# Redesigning a minibinder for alpha-ribazole-5'-phosphate phosphatase

The target was alpha-ribazole-5'-phosphate phosphatase from Actibacterium pelagium.

Target sequence: MSLIRHAPAQDGGCLAGRRDVPAHPGDAAQIEALQALLGQPDVLISSPAQRCLQTTNMLWPDLKPTEVPSLWEQDFGDWEGTPYGELPDIGLLATSELAAHRPPNGESFNDLRHRISEGLKNHIGKDATIICHAGVIRAALSWALDLGPSALSFAIEPLSLTQIELTSAGNRATRVNWTVS

Starting binder: SRRRRLRLDILSRSPRPDGSVRAHAHMRLIDDDGRPLLDGENSVIIPPDEAEAHADDPQLEFELGAAPSFLAESS

Nothing here was measured, and all structures and binding outcomes were predicted by computation.

## 1. Mutant A66→D

In the starting design, which served as the first lead, loop residue A66 grazed target S153. Introducing A66→D lowered the predicted affinity, and the swap was dropped. D66 brushed target T95 instead, but such faint contacts did not explain the loss.

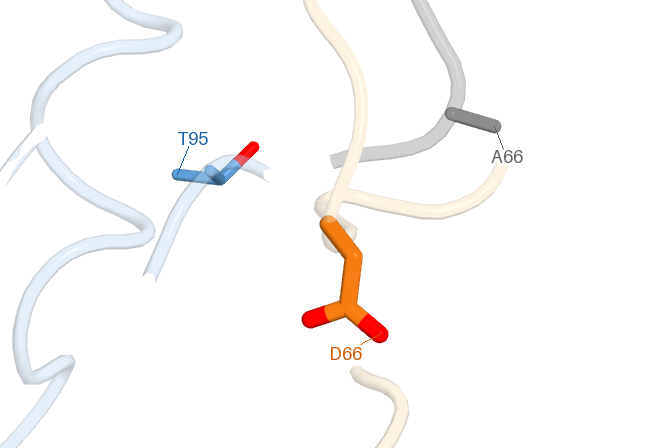
A66→D near target T95, with the old binder laid onto the new pose, the old side chain gray, the new one orange and the target blue. Throughout, dashed lines are the polar contacts of just the one model drawn; the text goes by what most predictions agree on, which may be fewer bonds.

## 2. Mutant R22→Q, L64→F, S69→D

Binder strand residue R22 formed a salt bridge with target E157. In a binder loop, L64 rested against target L147, S150 and F154, while S69 had no lasting contact. The mutant was predicted to bind far more loosely than the current lead and was discarded.

It could not be placed reliably on the target. Losing the charge pair or crowding the leucine's site may have contributed, but neither swap was tested alone.

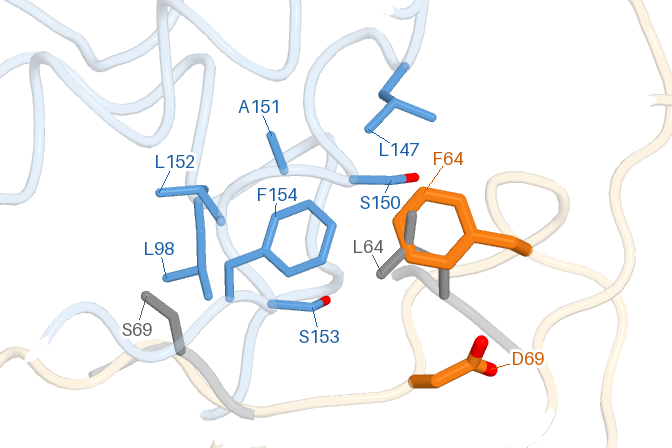
L64→F and S69→D with target L98, L147, S150 and F154.

## 3. Mutant L29→A, L37→A, E41→Y

On the binder's strands, L29 lightly touched target L147, L37 shared a backbone hydrogen bond with target A173, and E41 skimmed target T174 to V176 and W178. Applied to the current lead, these swaps strongly disfavored predicted binding and were not kept.

No dependable binding position emerged. Shortening two leucines may have undermined the binder's sheet, although the tyrosine could also have been responsible.

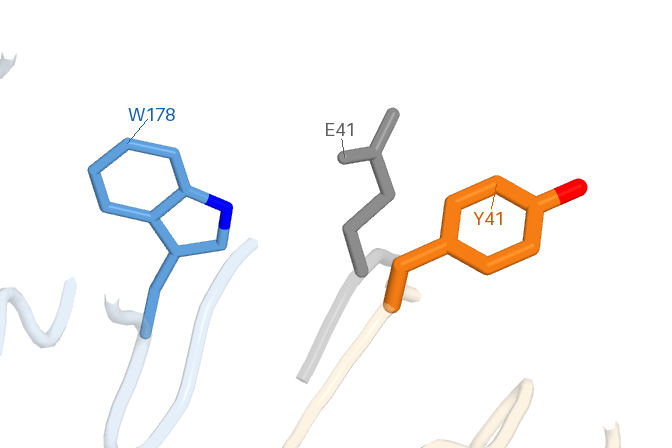
E41→Y beside target W178.

## 4. Mutant R4→K, L38→Q, I45→H

Binder loop residue R4 grazed target L145 to L147. On the binder's third strand, L38 nestled against target F154, A173 and V176, and I45 leaned on target E157. With these swaps, predicted affinity fell far below that of the current lead, which stayed in place.

The mutant's placement was uncertain. A polar glutamine plausibly suited the hydrophobic patch poorly, though its effect was not isolated.

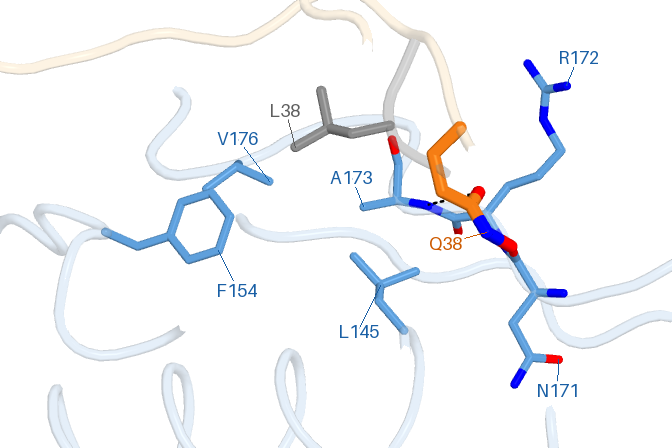
L38→Q among target L145, F154, A173 and V176.

## 5. Mutant L38→I, A72→S

Binder L38 lay against target F154, A173 and V176, whereas loop residue A72 had no regular partner. The mutant was predicted to bind more tightly and became the current lead.

I38 kept target F154 and V176 and reached L145 in place of A173. Binder S72 remained unengaged, and S43 lost a hydrogen bond to the target T179 backbone. Isoleucine is hydrophobic and favors strands, making it the likelier contributor, but the swaps were not separated.

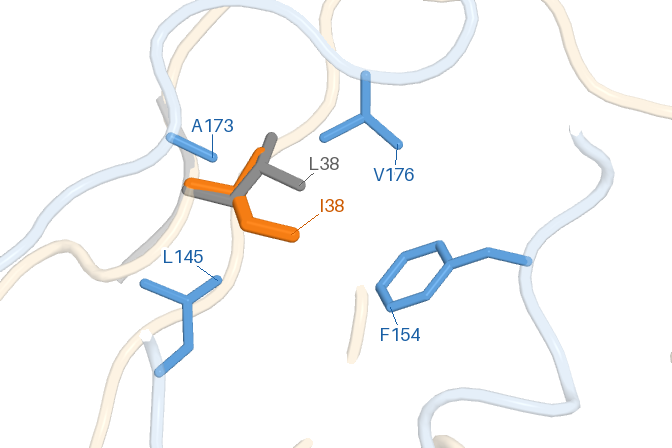
L38→I with target L145, F154, A173 and V176.

## 6. Mutant R3→Y, F70→L, S74→E

Among these binder loop residues, R3 had no persistent contact, F70 rested on target S153, and S74 brushed target Y84. Together the swaps were about neutral for predicted binding, so the current lead was retained.

Neither Y3 nor L70 held the target, and E74 only grazed target R5. Binder L29 and L37 gained packing against target L147 and L145, respectively, while D39 lost its backbone bond to target A173. Gains and losses may have cancelled.

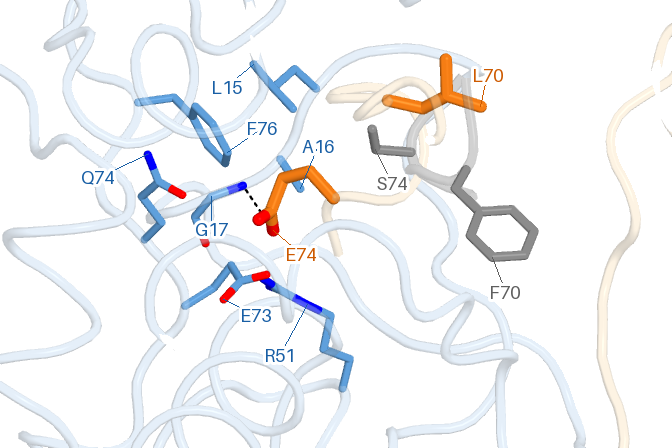
S74→E and F70→L with target L15, R51 and F76, the old binder laid onto the new pose.

## 7. Mutant R4→Q, I38→V

In the current lead, R4 hydrogen-bonded to the target D146 backbone and lay against L147, while binder I38 contacted target L145, F154 and V176. Introducing the swaps compromised predicted affinity, and both were dropped.

Q4 merely skimmed target L147 and S150, and V38 packed only against target A173. Valine, one carbon smaller, may have been too short to span the patch, although losing the arginine could also have mattered.

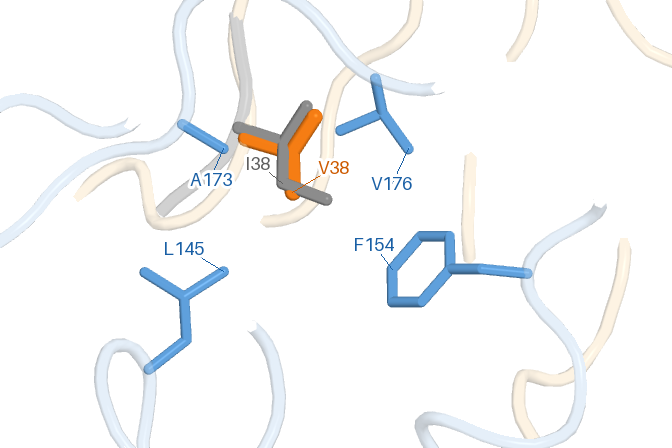
I38→V with target L145, F154, A173 and V176.

## 8. Mutant S43→V

On the binder's third strand, S43 hydrogen-bonded to target N177 through its backbone and to target T179 through its side chain. The mutant was expected to bind more tightly than the current lead and replaced it.

V43 gave up the T179 bond, kept a bond to N177 and shifted its backbone pairing to target V176. Binder E41 gained backbone pairing with target T174 and a salt bridge to R175. Binder I38 added target A173, while R4 lost its hold. Valine's preference for strands probably helped align the binder's strand with the target's.

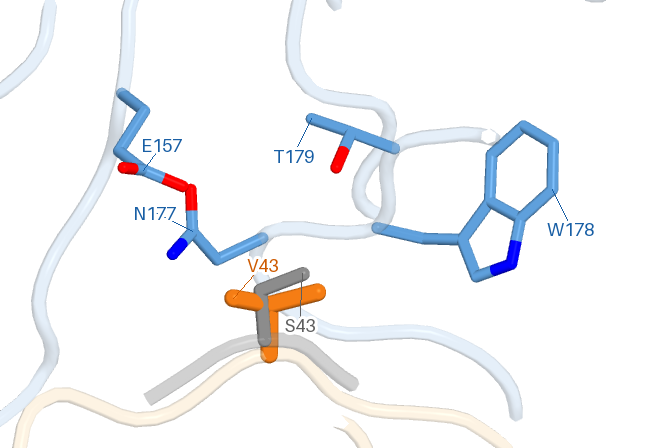
S43→V with target E157, N177, W178 and T179.

## 9. Mutant M27→I, E41→V, E73→M

Binder E41 now paired with the backbone of target T174 and V176, formed a salt bridge with R175, and met W178 through both packing and a hydrogen bond. Binder strand residue M27 grazed target F154, and loop residue E73 grazed target A155. Applied to the current lead, the swaps disfavored predicted binding and were set aside.

V41 retained only the packing against W178, I27 had no steady partner, and M73 brushed target L87. The lost polar contacts at position 41 offered a likely, unproven explanation.

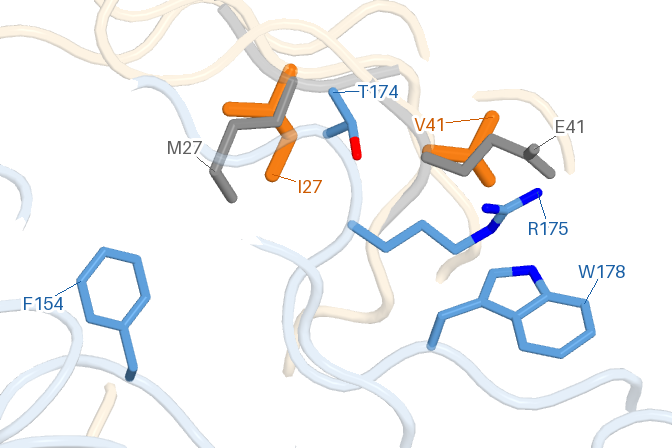
E41→V and M27→I with target F154, T174, R175 and W178.

## 10. Mutant I38→T, E41→Q

Binder I38 sat against target L145, F154 and A173, and E41 engaged target T174 to V176 and W178. With both swaps, predicted affinity dropped sharply, and the current lead stood.

T38 traded its packing for a hydrogen bond to the target A173 backbone, and Q41 kept only the pairing with target T174. Among other shifts, binder R22 lost its salt bridge to target E157. Giving up hydrophobic packing and much of the glutamate's network together probably outweighed the new contacts.

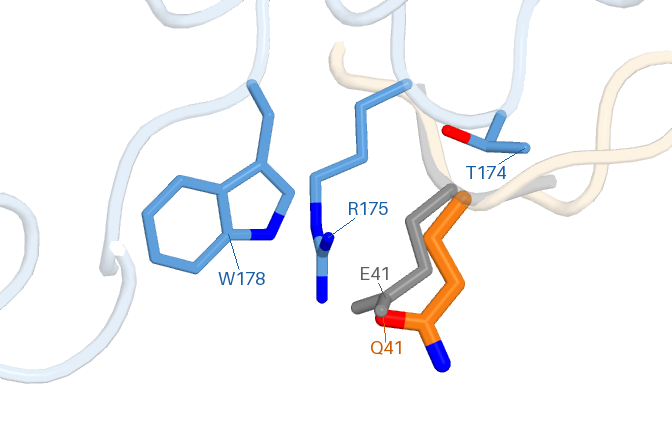
E41→Q with target T174, R175 and W178.

## 11. Mutant V43→I, G65→N, S75→Q

The backbone of binder V43 bonded to target V176 and N177, and that of loop residue G65 to target T95 and S153. The binder's terminal S75 rested on target Y84. The mutant was predicted to bind far more weakly than the current lead and was rejected.

I43 kept its bonds and added packing, and Q75 reached target H6, L15, A16, E73 and F76. However, N65 lost the glycine's hydrogen bonds, binder H24 lost its hold on target T179 and S181, and binder E41 lost its salt bridge. The loop may have needed a backbone shape that glycine adopts most easily.

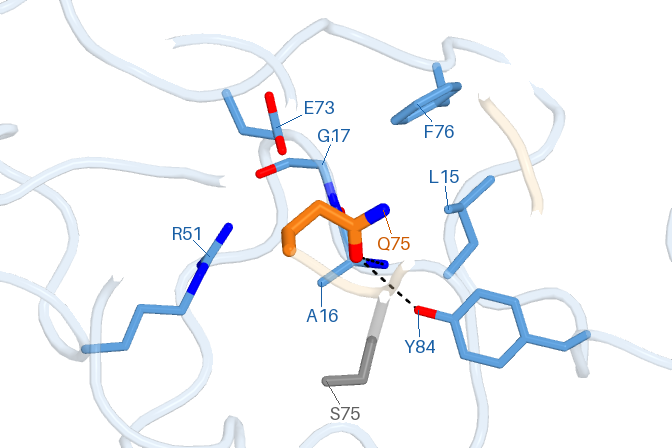
S75→Q with target L15, A16, E73, F76 and Y84, the old binder laid onto the new pose.

## 12. Mutant H24→R, N42→A, A66→D

On the binder's strands, H24 bonded to the target T179 backbone and lay against S181, while N42 contacted target V176 and bonded to its backbone. Binder A66 grazed target T95. Together the swaps favored predicted binding, and the mutant became the current lead.

R24 kept the T179 bond, A42 still rested on V176, and D66 brushed target T95 and S153. Binder M27 gained packing against target F154, and binder E73 gained a salt bridge to target R5. The small alanine may have allowed a closer fit. A66→D had fared worse alone, so either its companions offset it or its effect depended on context.

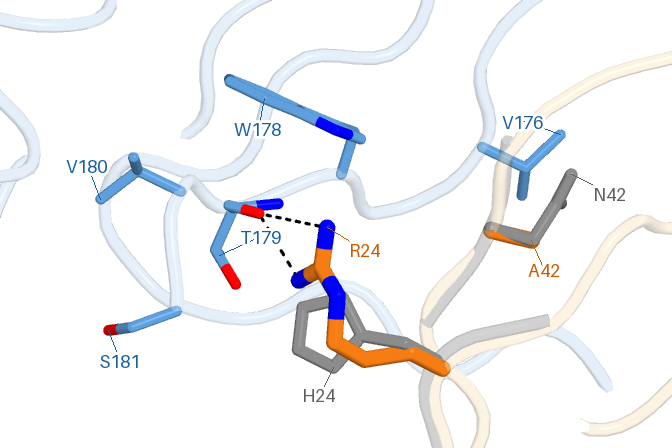
H24→R and N42→A with target V176, T179 and S181.

## 13. Mutant R24→E

Binder R24 hydrogen-bonded to the target T179 backbone. Reversing its charge roughly conserved predicted affinity, and the current lead was kept.

E24 only grazed target V180. Binder R22 left target E157 for new contacts with the T179 backbone and S181, perhaps compensating for the missing arginine.

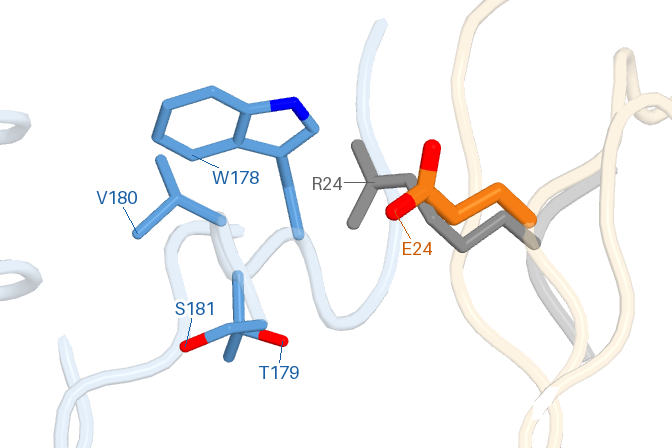
R24→E with target W178, T179, V180 and S181.

## 14. Mutant E63→D, E73→R

E63, on the binder's fourth strand, had no lasting contact, while binder E73 formed salt bridges with target R5 and R138. The mutant was predicted to be on par with the current lead and was not adopted.

D63 stayed unengaged, R73 merely brushed target Y84, and binder I45 gained packing against target A155. The lost bridges may have been worth little, as is common for exposed charge pairs.

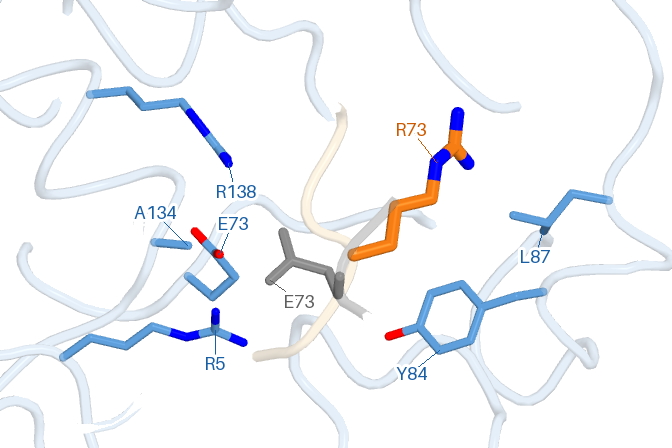
Binder E73→R with target R5, Y84 and R138.

## 15. Mutant R35→N, A42→Y, D66→L

Binder loop residue R35 skimmed target A169 to N171, A42 rested on target V176, and D66 grazed target T95 and S153. Applied to the current lead, the swaps strongly disfavored predicted binding and were discarded.

N35 and L66 made no stable contact. Y42 reached target F154, V176 and N177 and bonded to the A155 backbone, but binder I38 lost target V176 and binder E73 lost target R5. The bulky ring may have disturbed neighboring packing, though it was not tested alone.

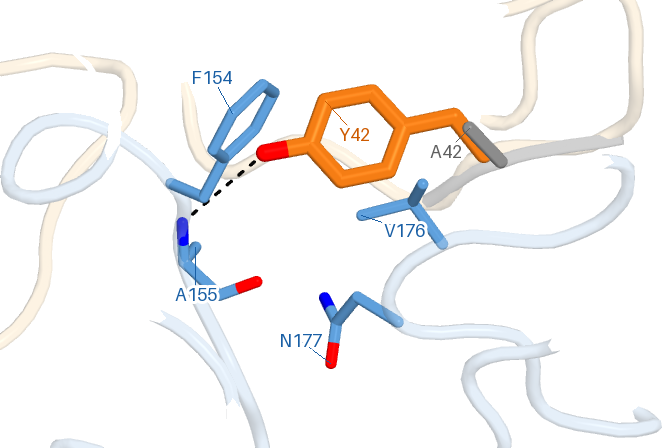
A42→Y with target F154, A155, V176 and N177.

## The final design

Mutant 12 was the best overall, with predicted binding far better than at the start and a confidently modelled interface. It carried H24→R, L38→I, N42→A, S43→V, A66→D and A72→S.

Final binder: SRRRRLRLDILSRSPRPDGSVRARAHMRLIDDDGRPLIDGEAVVIIPPDEAEAHADDPQLEFELGDAPSFLSESS

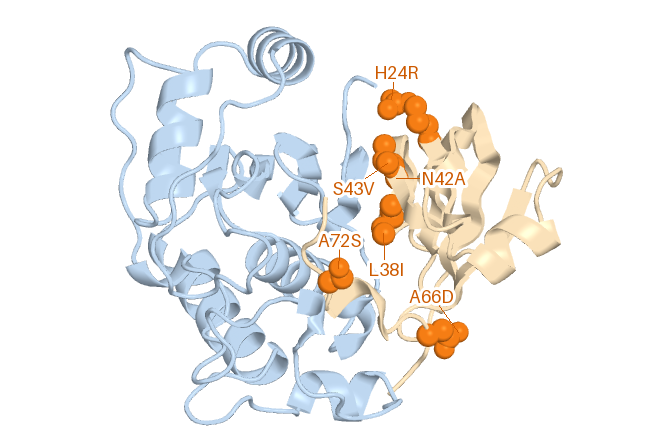
The final complex, with the target pale blue, the binder pale orange and side chains that differ from the start as orange spheres.

## What this target wanted from a binder

The predictions favored a binder strand, residues 37 to 43, paired along target A173 to N177. Valine at binder position 43 was the only improvement isolated by a single swap. Combined swaps pointed to isoleucine at 38 for the hydrophobic patch of target L145, F154, A173 and V176, glutamate at 41 beside target W178, and a small residue at 42.

Around that strand, the preferred design kept hydrophobic M27 and L64 against target F154, L71 against target L98, and G65 bonded to target T95. The charges at binder positions 24 and 73, and the salt bridge from binder R22 to target E157, appeared dispensable.

The predictions disfavored mutants with a shorter or polar residue at 38, a replacement for E41, an aromatic ring at 42 or 64, or asparagine at 65, although each of these came with other swaps.